Antibody design against KhpA

The target was the bacterial RNA-binding protein KhpA: MKELVEYIAKHIVTKPEEIRIVENQIGDKEVLLELYVADEDLGRIIGKKGKIAKNIRNILRAISLRKGIEYNLKIMETN

The starting antibody Fv, with its heavy chain (HC) and light chain (LC) each numbered sequentially, was: VH: QVQLVESGGGLVQPGGSLRLSCAASGFTFSKRTMSWVRQAPGKGLEWVSAIIPSTDVTYYADSVKGRFTISRDNSKNTLYLQMNSLRAEDTAVYYCARDLFLSYDPGDDAVWGQGTLVTVSS VL: QSALTQPASVSGSPGQSITISCTGTSSDVRSLVDVSWYQQHPGKAPKLMIYGISKRPSGVSNRFSGSKSGNTASLTISGLQAGDEADYYCSSTIYHLDKHVFGTGTKVEIK

Here is the predicted structure of the unmutated complex.
Amino acid sequence: MKELVEYIAKHIVTKPEEIRIVENQIGDKEVLLELYVADEDLGRIIGKKGKIAKNIRNILRAISLRKGIEYNLKIMETN
Amino acid sequence: QVQLVESGGGLVQPGGSLRLSCAASGFTFSKRTMSWVRQAPGKGLEWVSAIIPSTDVTYYADSVKGRFTISRDNSKNTLYLQMNSLRAEDTAVYYCARDLFLSYDPGDDAVWGQGTLVTVSS
Amino acid sequence: QSALTQPASVSGSPGQSITISCTGTSSDVRSLVDVSWYQQHPGKAPKLMIYGISKRPSGVSNRFSGSKSGNTASLTISGLQAGDEADYYCSSTIYHLDKHVFGTGTKVEIK
């Protein structure tokens, strides 16, 4: 799953080399994907009214239903 | 030291308007997600709104959507909540808080203000 | 009508362990992720005790621990002390709804 999110994200952002995804098993059939992007790309990955982030989550939801594994996406701020 | 200080609370009539401010210091304000959280007297915490860094993306609880507007001025390190069409059920202590929505790992840095009281009464 | 339900109160004796539950009871809570726990003494702002389900901020006693099983998160307080008497709230972001939610709150009493 992280490869799919990485592929989508790197075609949206201006600094694809700064993309990092951490995959966490948070339950038996629950996975949390933590997506890091460059600070200037945070707005691009979220999109106007949050629509891009929402669409990525919708794709993950469709896969979750098919595989019986709940995939969650968390977009990480950097300090 | 990291600090959040709310102001602008007070007594207002139903249907009225009020603008809350939250002055931030001790961190890079422009890079952090900020939220408003309220607590009615004797009741639990209710998330109200959040604003995402480096973008104008805002989110609202259903109870305030269309009536409240969150905004920020990064040049002044200040978070705002414009509250319109106020109702009695909006009576609460309003807190500003850092890092509630987009789950930046707060580590040692989770910060809440002390709150400002808004009373909506005739 | 919170999406996260907690018991109204939990009590214990000094030195005992207690556990506070936080359950996603709405169909809108598909997965309970990124759970935080807050302690609130009367008249004070909430204090973060646990984040990321089980991570503890610096300066928070290791008597506080968090866990999750299914759609229920738990806060455990071991070695219960008088200063632990407070209200406790869980919280989580429901990402597909673009909302953050707090649990209904639990009063911890020392008896």

All structures and outcomes here were computed, and none was confirmed by experiment.

Consider first HC K31->Y with HC L102->P. HC K31 had formed a salt bridge with target D39, and HC L102 had rested against target E77. Predicted affinity was sharply lowered. No reliable pose emerged, so the lost charge and the stiffened loop were both only suspects.

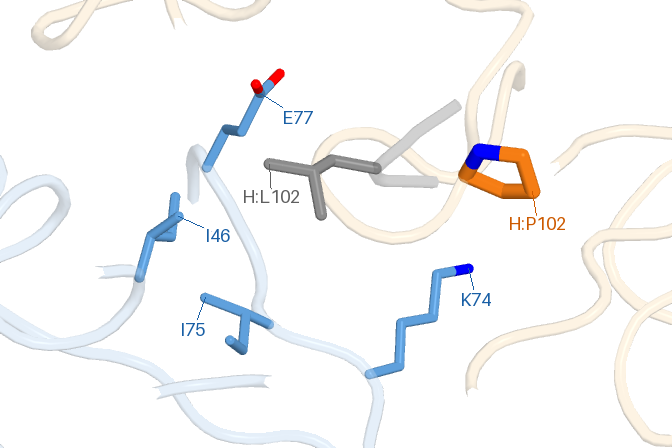
HC L102->P near target K74, I75 and E77, with the old side chain gray, the new one orange and the target's residues blue. Only one of the repeated predictions is pictured each time, with dashes for its possible hydrogen bonds; the text follows the consensus of the predictions, so the two can differ.

Step 2 paired LC Y95->E with LC D98->E. The tyrosine had lain against target R57 and K74, while the aspartate grazed target K54 and R57. This variant was predicted to bind more loosely than the start. Its pose was also uncertain, but an acid may have been a poor substitute for the aromatic ring.

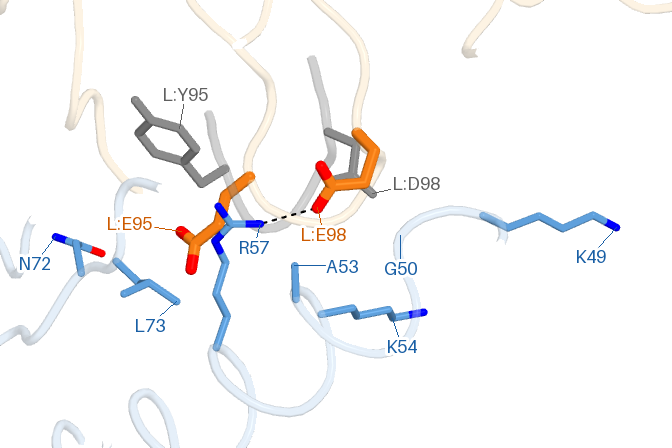
LC Y95->E and LC D98->E near target K54, R57 and N72.

Step 3 combined HC P53->L and HC P106->K. The first proline had touched target L42 and E77; the second had no stable contact. With these swaps, predicted affinity rose greatly, and the variant became the working design. Neither new residue held the target steadily, but target E77 gained hydrogen bonds from HC S54 and the HC R32 backbone, while losing one from HC T33 and an unfavorable neighbor in HC D99. Removing one or both prolines may have let the loops resettle.

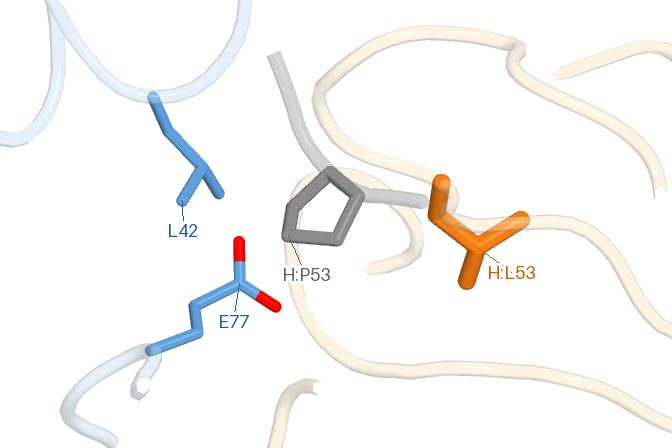
HC P53->L near target L42 and E77.

Step 4 made HC S103->P and HC D105->S, where the old residues had only brushed target K74 to M76, and E77 and N79, respectively. The pair produced tighter predicted binding and was kept. HC P103 made backbone hydrogen bonds with target R57 and I75, HC S105 made one with K74, and HC Y104 settled against R57. The loop apparently fitted the target's strand better, perhaps helped by losing an acid near E77.

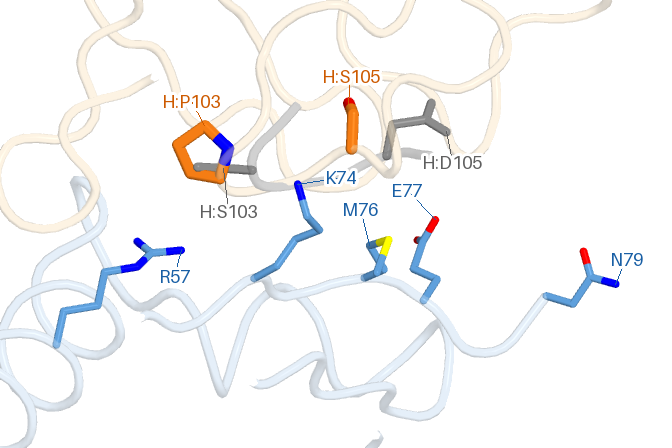
HC S103->P and HC D105->S near target R57, K74 and E77.

Step 5 tried HC K31->R and HC Y104->F. The lysine had paired with target D39; the tyrosine had contacted target I46, A53, R57 and I75 and hydrogen-bonded to R57. When both entered the working design, modelled binding was greatly weakened. Arginine kept the salt bridge, but phenylalanine retained only I46 and I75, and HC P103 also lost its bond to R57. The missing hydroxyl was the likelier cause, though it was not tested alone.

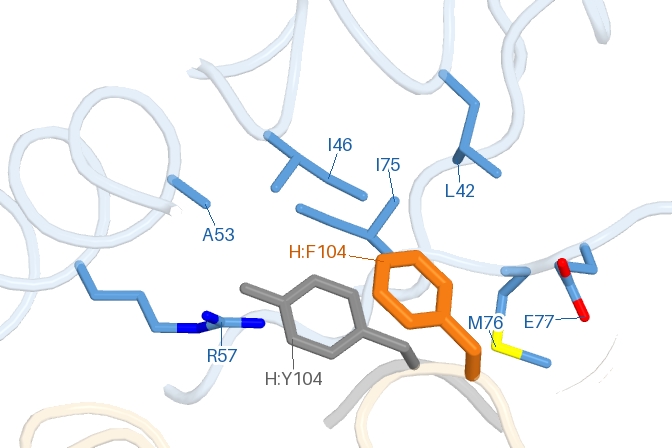
HC Y104->F near target I46, A53, R57 and I75.

Consider next LC D34->T, which removed a salt bridge to target K74. Relative to the working design, predicted affinity was lowered. Threonine merely skimmed target L32, and some packing elsewhere slipped. This single swap suggested that the lysine needed its acidic partner.

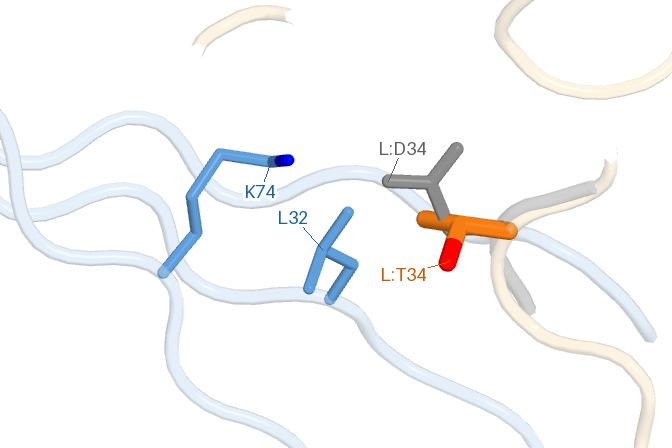
LC D34->T near target L32 and K74.

Step 7 returned to LC D98->E, now alone, at a residue that by then formed a salt bridge with target R57. The variant was predicted to bind more tightly and became the working design. Glutamate kept the bridge and added packing against target K54 and R57, probably through its extra methylene. In hindsight, this pointed to LC Y95->E as the trouble in step 2.

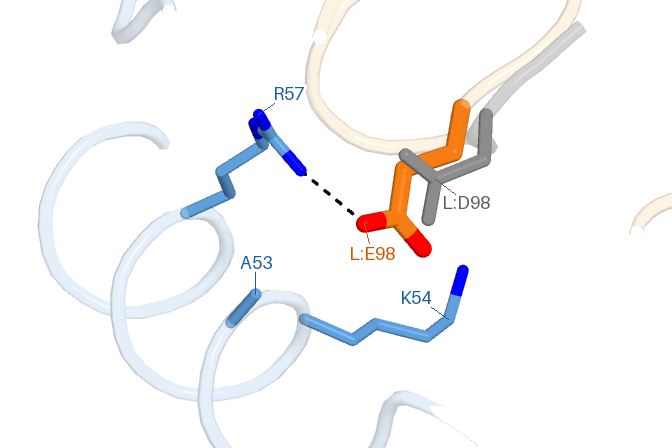
LC D98->E near target K54 and R57.

Step 8 joined HC R32->K, at a position with no lasting contact, to LC E98->D, which shortened the acid lying against target K54 and R57. With these swaps, computed affinity fell. The lysine found no partner, and aspartate kept the bridge but lost the packing. As in step 7, reach seemed to matter beyond charge.

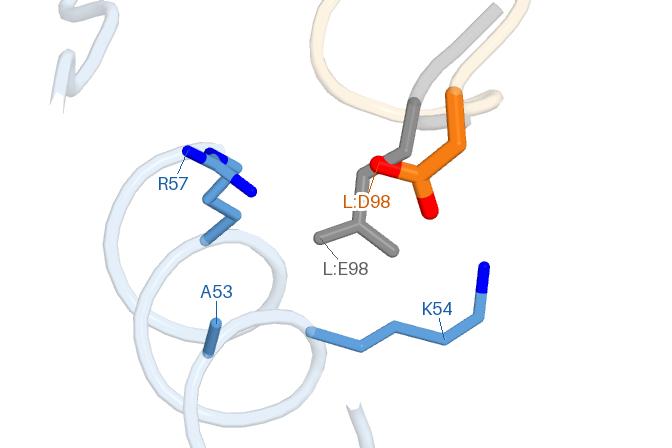
LC E98->D near target K54 and R57.

Step 9 was LC R30->N. The arginine had formed a salt bridge with target E70 but also sat near the like-charged target R61. The swap produced about equivalent predicted binding and was not kept. Asparagine made no steady contact, so an attraction and a repulsion may have vanished together.

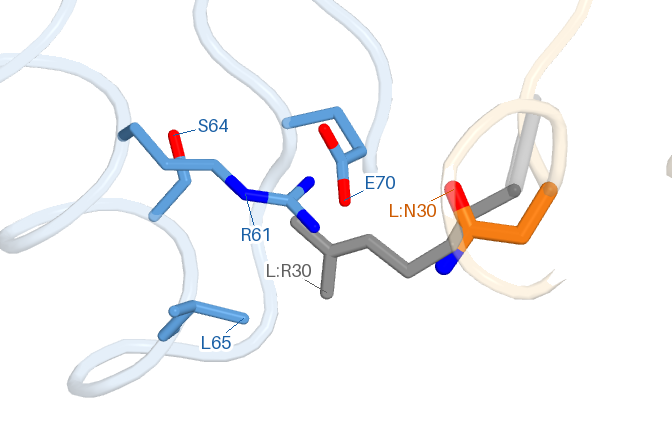
LC R30->N near target R61 and E70.

Step 10 tried HC S54->I and HC K106->Y. The serine had hydrogen-bonded to target E77, and the lysine had leaned on target M76. When both were introduced, predicted binding was severely weakened. Isoleucine touched target L42 but could not bond to E77. Tyrosine kept M76 and gained a backbone bond to target K74, while HC L102 lost its own. Either disturbance could have been responsible.

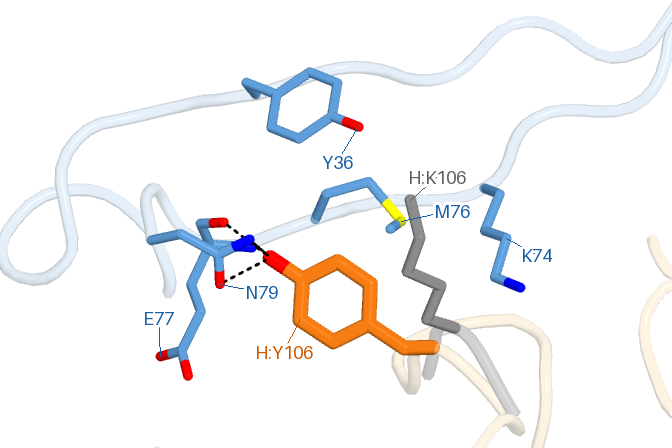
HC K106->Y near target K74, M76 and E77.

Consider HC P103->S with LC T93->D. The proline had made backbone bonds to target R57 and I75, and the threonine had no regular partner. Predicted affinity was neither appreciably raised nor lowered, so the working design stood. Serine preserved both bonds, and aspartate stayed free of the target. Proline itself thus seemed dispensable, hinting that HC D105->S had mattered more in step 4.

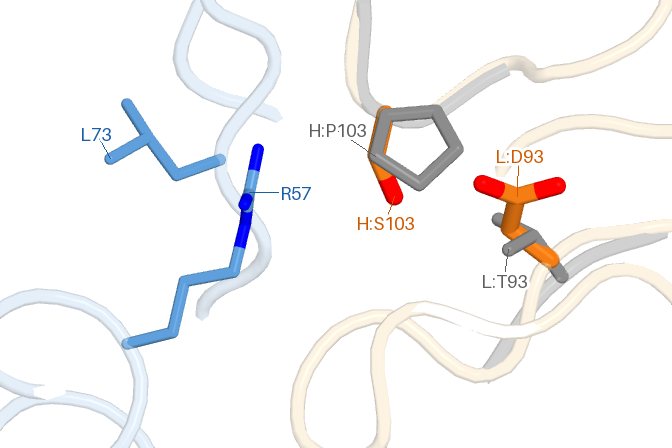
HC P103->S and LC T93->D, shown with target R57 and L73.

Step 12 made only HC S105->L, replacing a serine with a backbone hydrogen bond to target K74. This variant was predicted to bind far more loosely. Leucine scarcely met target K74, I75 and M76, and both it and HC L102 lacked their earlier bonds to K74. A bulky side chain probably kept the loop from lying close to the strand.

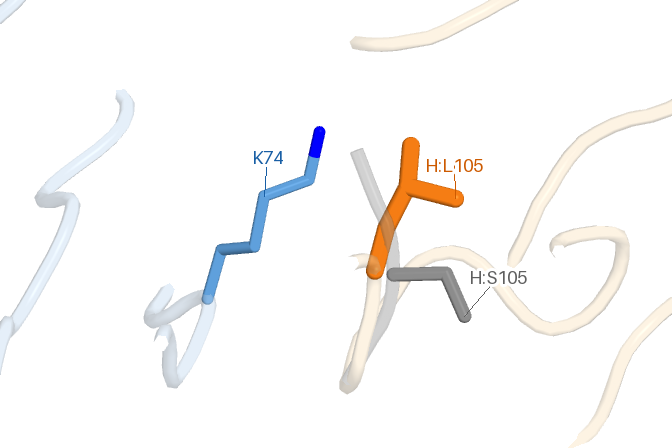
HC S105->L near target K74.

Step 13 enlarged two residues through LC S31->K and LC V33->M. The serine had touched target E30 and E70, and the valine target I26, E30 and N72. With these swaps, modelled affinity held about steady, and they were not kept. Lysine added a salt bridge to E30, and methionine also reached target V31, L32 and E70. The added contacts did not explain the unchanged result.

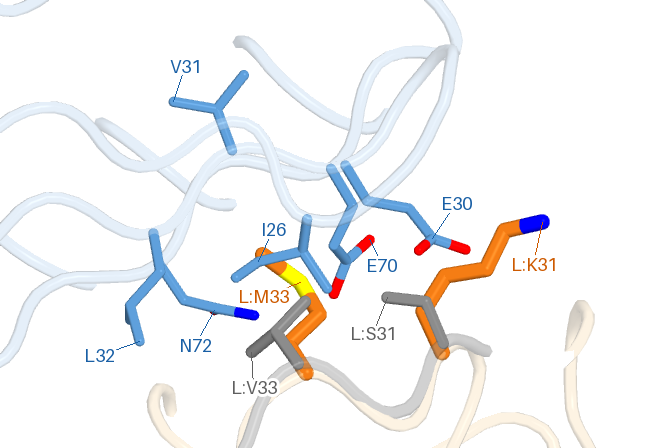
LC S31->K and LC V33->M near target I26, E30, E70 and N72.

Step 14 combined HC P103->F and HC K106->R. The proline had bonded through its backbone to target R57 and I75, and the lysine had rested on target M76. Compared with the working design, the pair produced looser predicted binding. Phenylalanine kept the I75 bond but only pressed against R57, arginine left M76 and grazed target E77, and HC L102 again lost its bond to K74. Added bulk may have displaced the loop.

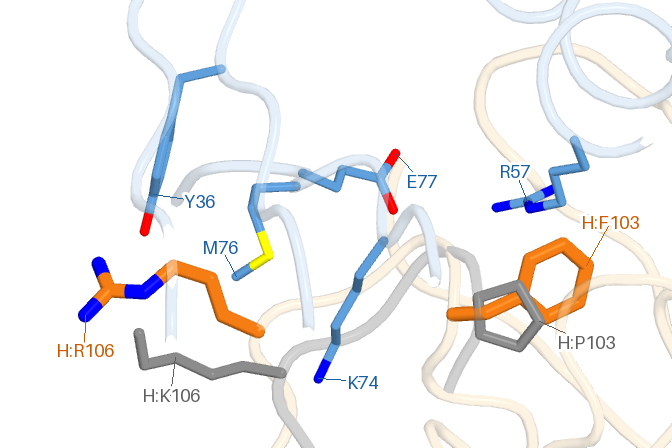
HC P103->F and HC K106->R near target R57, K74 and M76.

Step 15 made HC Y59->F and LC S31->G. The tyrosine had lightly touched target I46 and G50, and the serine had sat against target E30 and E70. When both were introduced, predicted binding was essentially unchanged, and the working design stayed. Phenylalanine had no steady contact and glycine only faint ones, suggesting that neither position contributed much.

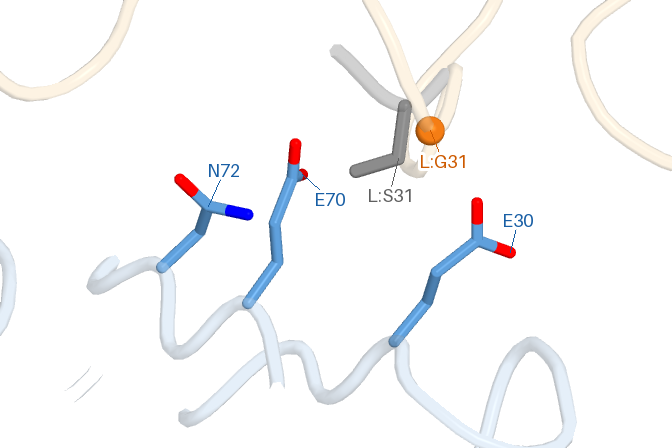
LC S31->G near target E30 and E70.

Consider LC S31->R with LC Y95->R. The serine had contacted target E30 and E70, while the tyrosine had covered target L32, N72, L73 and K74. Predicted affinity was lowered. The arginines formed salt bridges with E30 and E70 respectively, but LC R95 abandoned most of the tyrosine's patch and approached the positive target R61. Since LC position 31 had tolerated lysine and glycine, losing the tyrosine was the likelier cause.

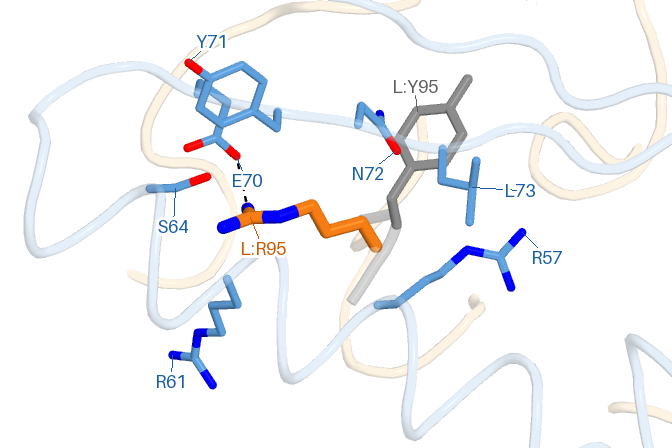
LC Y95->R near target R57, R61, E70 and N72.

Step 17 paired HC S54->T with LC Y95->G, replacing the hydrogen-bond partner of target E77 and the ring lying on target L32 and N72 to K74. The variant was predicted to bind more loosely. Threonine lost the bond, and glycine hardly reached target R57 and N72. Both losses could have contributed.

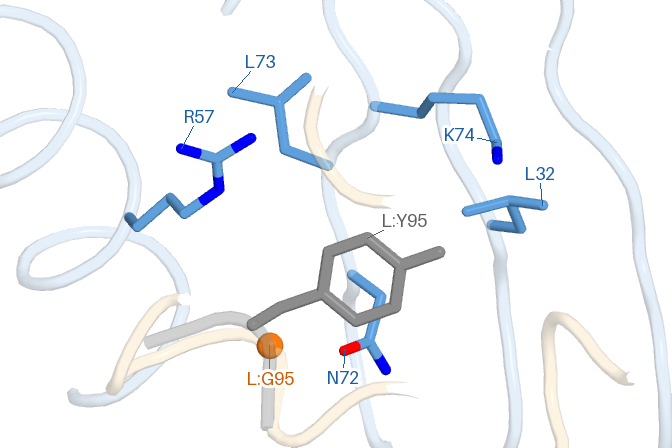
LC Y95->G near target L32, N72, L73 and K74.

The best design overall came from step 7 and carried HC P53->L, HC S103->P, HC D105->S, HC P106->K and LC D98->E. It had a confidently modelled interface and was predicted to bind far more tightly than the start.

Its sequence was: VH: QVQLVESGGGLVQPGGSLRLSCAASGFTFSKRTMSWVRQAPGKGLEWVSAIILSTDVTYYADSVKGRFTISRDNSKNTLYLQMNSLRAEDTAVYYCARDLFLPYSKGDDAVWGQGTLVTVSS VL: QSALTQPASVSGSPGQSITISCTGTSSDVRSLVDVSWYQQHPGKAPKLMIYGISKRPSGVSNRFSGSKSGNTASLTISGLQAGDEADYYCSSTIYHLEKHVFGTGTKVEIK

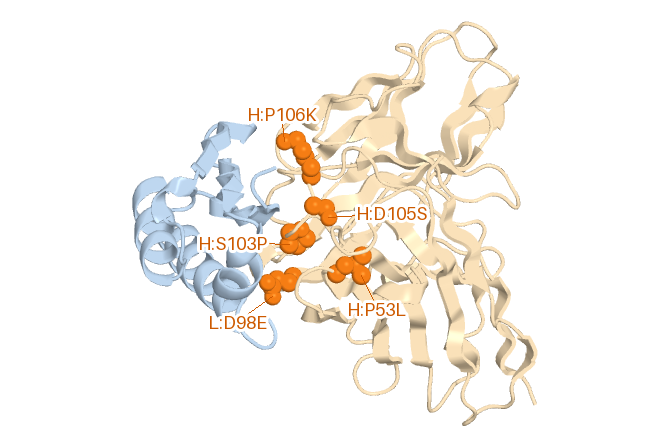
The whole final complex, with the target pale blue, the binder pale orange and the side chains that differ from the start as orange spheres.

The predictions favored an HC loop, residues 102 to 105, held by backbone hydrogen bonds to target K74, I75 and R57, with proline or serine at HC 103 and a small serine at HC 105. They favored acids facing the target's basic residues: LC D34 for K74, and the longer LC E98 for K54 and R57. Single swaps directly supported HC S105, LC D34 and LC E98.

Paired swaps gave less certain support to tyrosine at HC 104 against target I46, I75 and R57, tyrosine at LC 95 over target L32 and N72 to K74, serine at HC 54 for target E77, and lysines at HC 31 and HC 106 for target D39 and M76. The predictions argued against restoring both prolines at HC 53 and 106, adding bulk at HC 103, 105 or 106, or giving up the tyrosines and acids. Extra contacts from LC 31 and 33 brought no predicted gain.